Engineer: A proline on a helix of the target, an ABM domain-containing protein, sits against a cluster of nanobody side chains.

The target sequence: MIARIWKGRTKPEHFEEYSQFMRDRAIPDYKSTEGFVKLTFLRRRDEDFAYFELITFWQNMEVIKNFAGDDHDKAKYYPEDKKYLIDFPKEVRHFEVFANERLD

The starting nanobody: QLQLVESGGGLVQPGGSLRLSCEASGFTVDSNDVWWYRQAPGKQRELVAFIGIGGHIRYADSVKGRFTISRDNAKNTVYLQMNSLRPEDTAIYYCVTAELRGSLGVEYWGKGTPVTVSS

Backbone model:
């Protein structure tokens, strides 16, 4: 299982609106993509920025290449991201998940 | 230079059909995400349909079962087949892609093709 991690930021006033955009567009898109396993989306805000860390989990690198193309380390963006994002990170990082524990 | 050119819009009666085309140049439609958006007068742009790099497809709830997105890689073209058209489908339809150029996000929009559904 591979974790794909994206980090981005918006103006503080876009904290809730960008979160809602991800709930309405990004999350359903991920959930319907072949090879997607799960996600964890994180946010925080201070007086300067709203910060987002988006962690998606995938079966393997092959399904990530099908999702992101041959240059799979390149970040992907929606047209609407231009309304919110202050900058556009070029790349994302991929990590092998070596432990995945939970208490039920 | 990245370009998207829409065609196939027009005037049609309710219940009718149209096929929109989005011809791409400067990139390939099988290596980029492509969206159809529409904008009615006085309204915000809204997502209509999506086709992703790997062929993954999504539709807005308002068009599910009536519209079909597809692509022809040999012609570098994305299509939107619109069936059972309703007056509320009246809008300018745009095909769109998004990409990074250096450190900046760049969205590319076609000029749009108008669709009017009226009796």
């Amino acid at each position: 299982m591979i974790a794909r991690i994206w980090k981005g930021r918006t103006k503080p006033e876009h904290f809730e609106e960008y979160s809602q955009f991800m709930r309405d567009r990004a999350i359903p898109d991920y959930k319907s993509t072949e090879g997607f396993v799960k996600l964890t989306f994180l946010r925080r805000r201070d007086e300067d920025f709203a910060y987002f860390e988006l962690i998606t989990f995938w079966q393997n690198m092959e399904v990530i290449k099908n999702f992101a193309g041959d240059d799979h380390d390149k970040a992907k963006y929606y047209p609407e991201d231009k309304k919110y994002l202050i900058d556009f990170p070029k790349e994302v990082r991929h990590f092998e998940v070596f432990a995945n524990e939970r208490l039920d | 230079q990245l370009q998207l050119v829409e065609s196939g819009g027009g005037l049609v009666q309710p219940g009718g059909s149209l096929r929109l085309s989005c011809e791409a140049s400067g990139f390939t439609v099988d290596s980029n995400d492509v969206w159809w958006y529409r904008q009615a007068p006085g309204k915000q742009r809204e997502l209509v349909a999506f086709i992703g790099i790997g062929g993954h497809i999504r539709y807005a709830d308002s068009v599910k079962g009536r519209f079909t997105i597809s692509r022809d890689n040999a012609k570098n073209t994305v299509y939107l087949q619109m069936n059972s058209l309703r007056p509320e489908d009246t809008a300018i339809y745009y095909c769109v892609t998004a990409e990074l150029r250096g450190s900046l996000g760049v969205e590319y929009w076609g000029k749009g093709t108008p669709v009017t559904v009226s009796s």

Analyst: That proline is target P79, met by binder W35, V96 and A98. Numbering runs sequentially along each chain, without an antibody scheme. All structures and binding effects here are computed, and confirming them would take experiments.

Engineer: What does the binder substitution I53L do to affinity?

Analyst: It lowers predicted affinity sharply. I53 in CDR2 rests against target A68, while the leucine variant has no reliable bound pose. Both side chains are hydrophobic and equal in size, so the position of the branch probably matters.

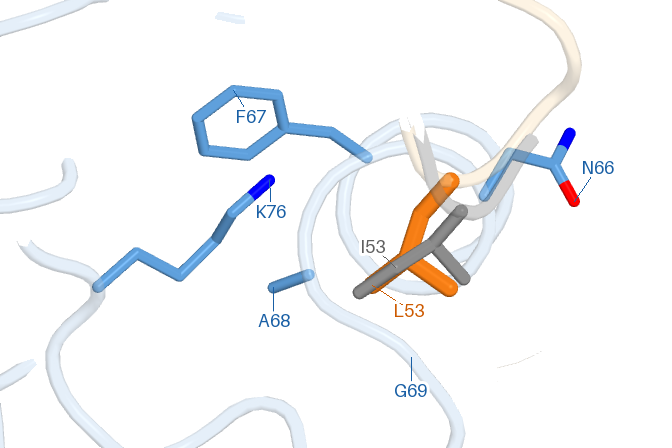
I53L overlaid on the earlier pose, with the old side chain in gray, the new one in orange and target residues, including F67, A68 and G69, in blue. Here and below, any dashes link polar atoms that lie close in one sampled model; the discussion ignores those that don't recur across predictions.

Engineer: Is W35F worth synthesizing for tighter binding?

Analyst: No, it is predicted to bind far worse. W35 in CDR1 lies against target Y78 and P79, and with phenylalanine the binder's placement becomes uncertain. Proline packs well on aromatic faces, and the smaller ring may cover too little of this patch.

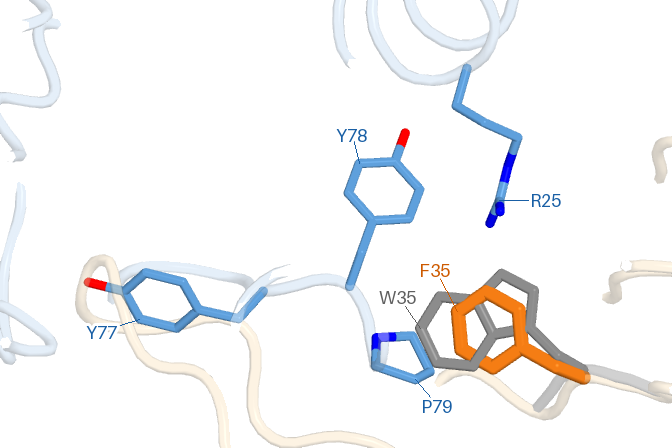
W35F overlaid on the earlier pose, near target Y78 and P79.

Engineer: Does W35Y tend to improve or spoil binding?

Analyst: It spoils predicted binding badly. No dependable pose replaces the packing on target Y78 and P79. Tyrosine's hydroxyl apparently cannot stand in for tryptophan's broad fused rings.

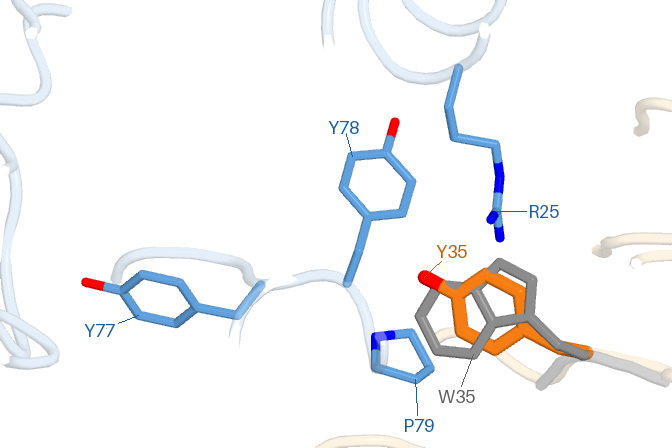
W35Y with target R25, Y77, Y78 and P79.

Engineer: Can S103G be regarded as beneficial?

Analyst: No, it is computed to be strongly detrimental. S103 in CDR3 only grazes target F88 and K90, yet the variant has no convincing pose. Such light contact does not explain the loss, though glycine may make the loop too flexible.

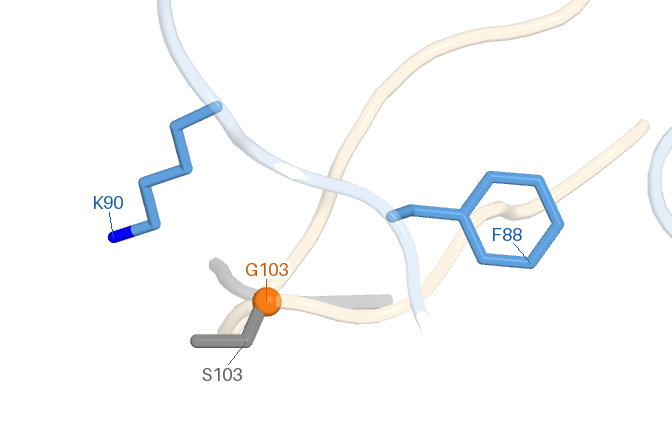
S103G with target F88 and K90.

Engineer: Does D33L weaken binding?

Analyst: Yes, greatly, according to the prediction. D33 in CDR1 forms a salt bridge with target K76, and the variant cannot be placed reliably. Leucine is uncharged, so it probably leaves that lysine without a partner.

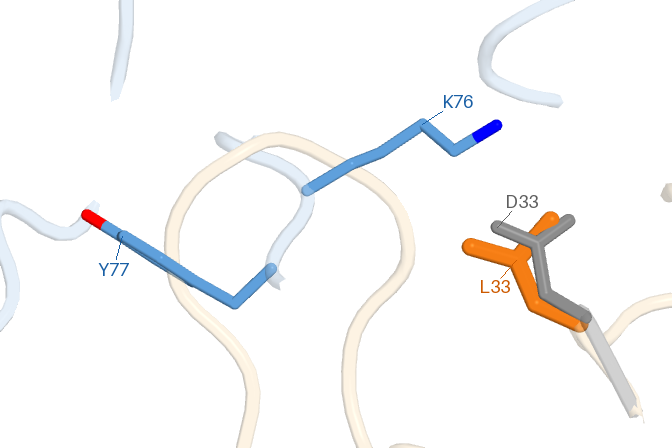
D33L overlaid on the earlier pose, near target K76 and Y77.

Engineer: Suppose G54A were present. Would this be a poorer binder?

Analyst: Yes, a much poorer one is expected. G54 in CDR2 hydrogen-bonds to target N66, backbone to backbone, and alanine leaves the pose unresolved. This close approach may lack room for a methyl group, or need backbone angles that favor glycine.

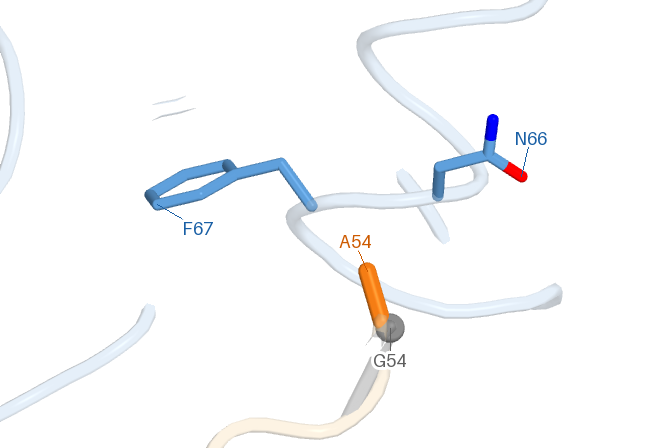
G54A overlaid on the earlier pose, near target N66 and F67.

Engineer: The starting design is still the running best. What does L100V do to its affinity?

Analyst: It raises predicted affinity and is carried forward. At this CDR3 position, valine meets target Y77, F88 and K90, just as leucine does. The unchanged partners leave the gain unexplained, although a shorter side chain with fewer conformations may settle against the aromatic rings more easily.

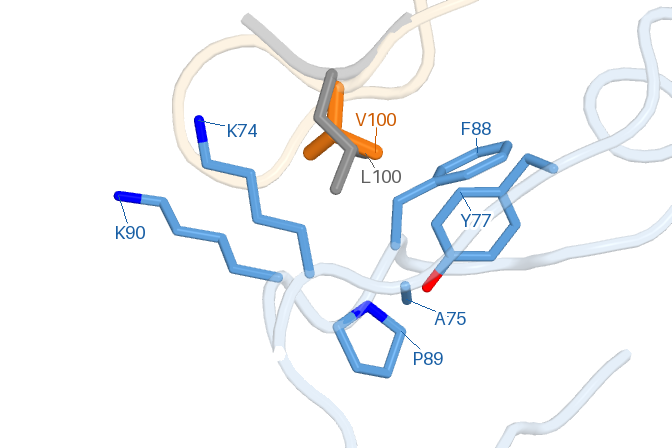
L100V with target Y77, F88 and K90.

Engineer: On that new running best, is S103K worth making?

Analyst: No, its predicted binding is far worse. Serine's glancing contact with target F88 and K90 gives way to an uncertain pose. Lysine might crowd the site or repel target K90. Since glycine also fares badly, the loop may depend on a small polar side chain here.

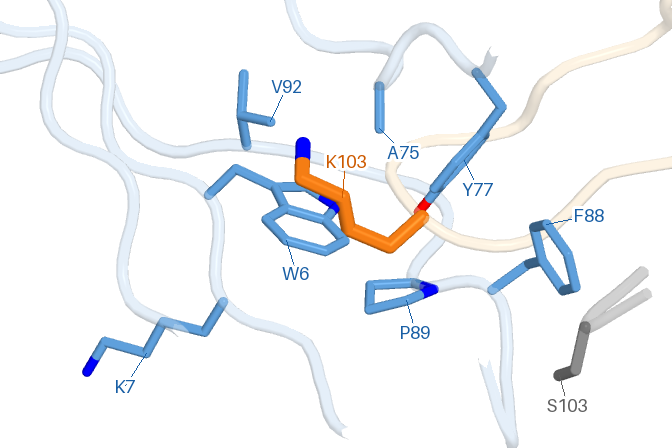
S103K overlaid on the earlier pose, near target Y77, F88 and P89.

Engineer: Does V34M tend to help or harm binding?

Analyst: It helps in the prediction, so M34 joins V100 in the running best. Neither valine nor methionine at this CDR1 position keeps a lasting contact with the target, so the interface offers no direct explanation. Methionine might improve the internal packing that supports binder D33 and W35.

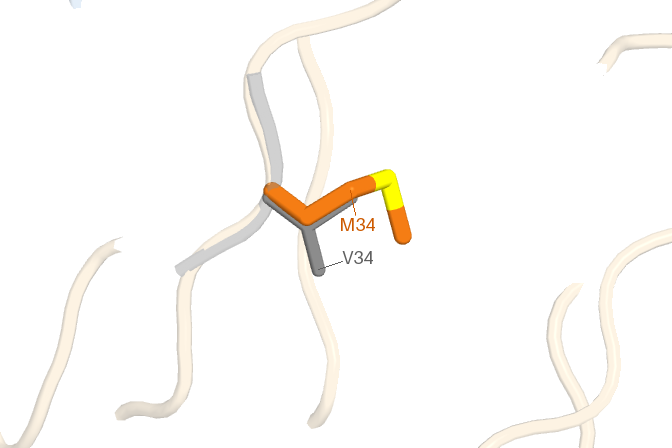
V34M, with no target residue close enough to be drawn.

Engineer: Can W35E be counted as beneficial?

Analyst: No, it is predicted to be very harmful. The packing on target Y78 and P79 gives way to no clear binding mode. Glutamate puts a charge where an aromatic face was, and together with the phenylalanine and tyrosine results, this suggests the patch needs the whole indole.

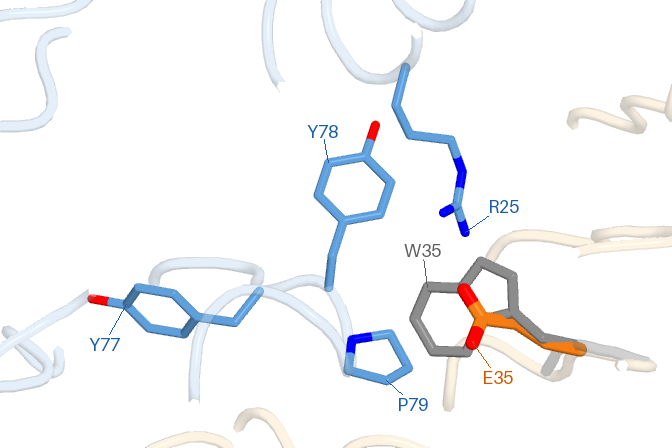
W35E overlaid on the earlier pose, near target Y78 and P79.

Engineer: Does H56Y weaken binding?

Analyst: Yes, the computed loss is large. H56 in CDR2 sits against target S32 and hydrogen-bonds to it, whereas the tyrosine variant lacks a trustworthy pose. Tyrosine can hydrogen-bond too, but its hydroxyl reaches farther than histidine's nitrogens and may overshoot the serine.

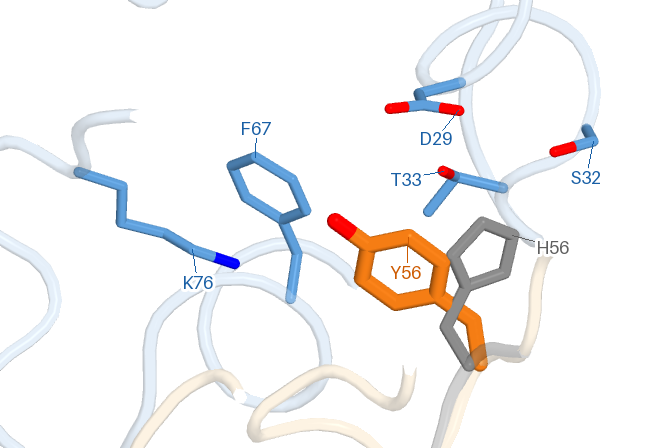
H56Y overlaid on the earlier pose, near target D29, S32 and T33.

Engineer: With R58H present, would the nanobody bind more poorly?

Analyst: Yes, far more poorly, as modelled. R58 in CDR2 lies along target P28 and D29 and forms a salt bridge with the latter. Histidine gives no settled pose. Being shorter and mostly neutral, it probably supplies neither the reach nor the charge.

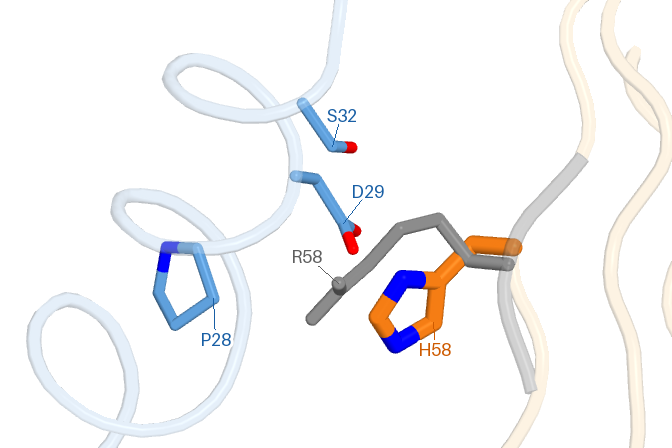
R58H with target P28, D29 and S32.

Engineer: What does G54N do to affinity?

Analyst: It lowers predicted affinity steeply. No reliable pose remains to support the backbone hydrogen bond with target N66. Asparagine often tolerates glycine-like backbone angles, so its failure alongside alanine suggests that space is the constraint.

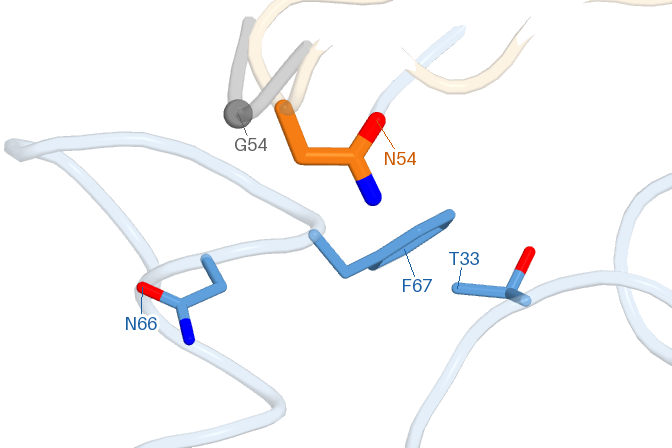
G54N with target T33, N66 and F67.

Engineer: Is V96G worth synthesizing?

Analyst: No, much weaker binding is expected. V96 in CDR3 presses on target P79, and without its side chain the complex is poorly defined. Glycine probably leaves a gap beside the proline and may loosen the base of the loop.

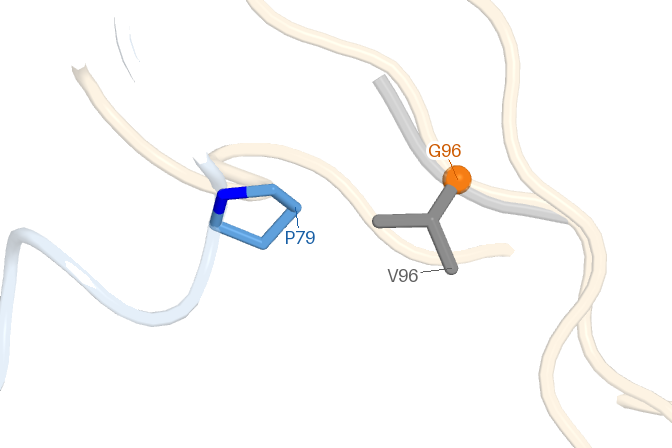
V96G overlaid on the earlier pose, near target P79.

Engineer: Does G105Y tend to improve or spoil binding?

Analyst: It spoils modelled binding severely. G105 in CDR3 merely brushes target K82 and F88. Tyrosine packs against target Y77, P79, K82 and F88 and hydrogen-bonds to the backbone of Y78. Those added contacts do not explain the loss, but fitting a rigid ring here may strain the loop.

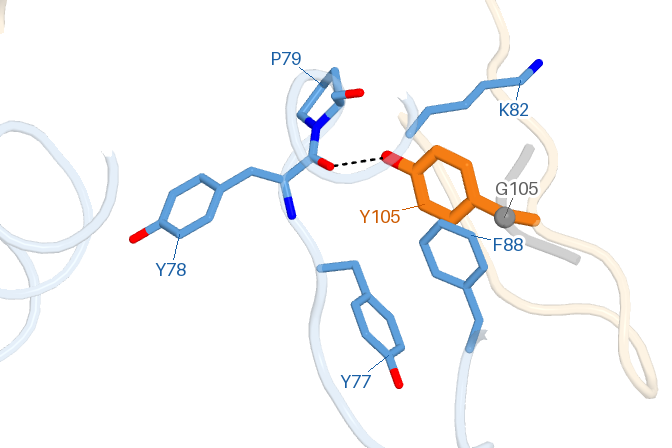
G105Y with target Y77, Y78, P79, K82 and F88.

Engineer: Can E107R be regarded as good for engaging the target?

Analyst: No, the predicted penalty is heavy. E107 in CDR3 rests against target K82, and the arginine variant finds no credible pose. Although no salt bridge is modelled for the glutamate, reversing its charge beside a lysine probably creates repulsion.

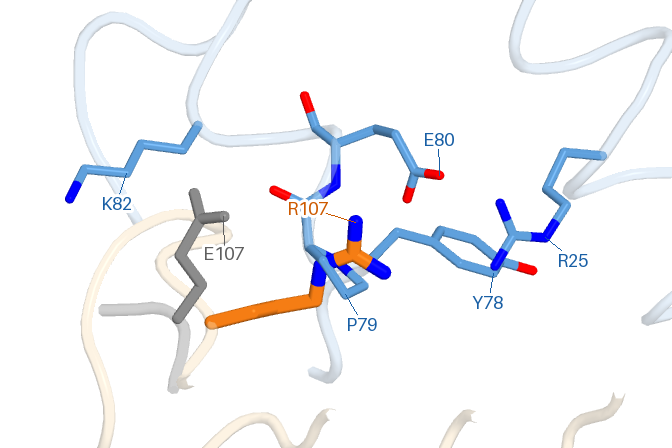
E107R overlaid on the earlier pose, near target P79, E80 and K82.

Engineer: Does G105W weaken binding?

Analyst: Yes, by a wide predicted margin. Where glycine only skims the surface, tryptophan covers target Y77, Y78, P79, K82 and F88, and binder V100 regains an apparently variable contact with target K90. However, binder V96 loses target P79, and binder E107 loses target K82. The bulky ring seems to gain its contacts at its neighbors' expense.

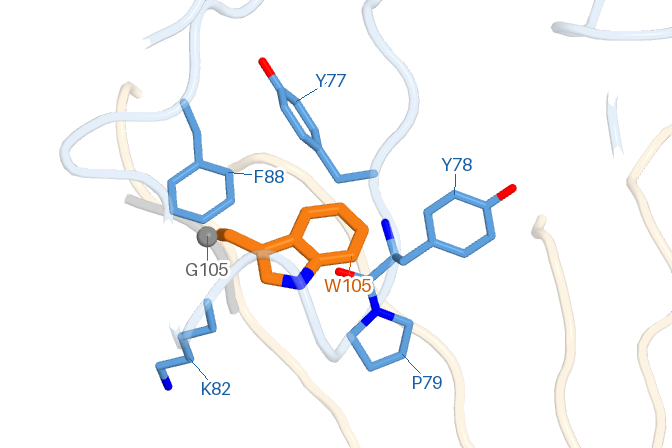
G105W with target Y77, Y78, P79, K82 and F88.

Engineer: Suppose G105L were present. Would this be a poorer binder?

Analyst: No, it is predicted to be a better one, and it becomes the running best. In place of glycine's faint contact, leucine nestles against target Y77, D81, K82 and F88, with a backbone hydrogen bond to K82. Binder V100 again picks up target K90, while binder V96 and E107 keep their contacts. Leucine probably fills the space without the strain of an aromatic ring.

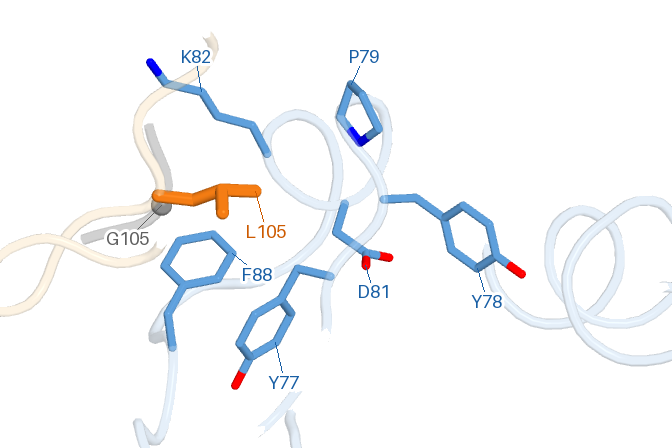
G105L with target Y77, D81, K82 and F88.

Engineer: Which design is best across these rounds?

Analyst: V34M+L100V+G105L, which has a confidently modelled interface and is predicted to bind far better than the start.

Its sequence: QLQLVESGGGLVQPGGSLRLSCEASGFTVDSNDMWWYRQAPGKQRELVAFIGIGGHIRYADSVKGRFTISRDNAKNTVYLQMNSLRPEDTAIYYCVTAEVRGSLLVEYWGKGTPVTVSS

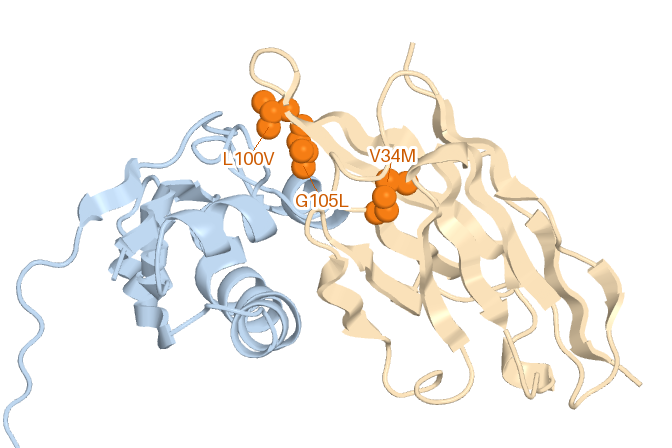
The whole final complex, with the target in pale blue, the binder in pale orange and the V34M+L100V+G105L side chains as orange spheres.

Engineer: What does this target want from a binder?

Analyst: The predictions favor close hydrophobic packing around target P79, from binder W35 and V96, and moderately sized aliphatic side chains against target Y77 and F88, from binder V100 and L105. Around that center, they favor matched polar partners: binder D33 for target K76, binder R58 for target D29 and binder H56 for target S32, with binder E107 beside target K82.

On the binder, they also favor isoleucine at 53, glycine at 54, serine at 103 and, outside the interface, methionine at 34. Framework Y37 hydrogen-bonds to target R25 and E80, and binder L47 and A98 add packing, but no round tests those positions.

The predictions argue against shrinking binder W35 or V96, giving position 54 a side chain, removing or reversing complementary charges, and placing a large aromatic at 105, where extra contacts come with worse computed binding.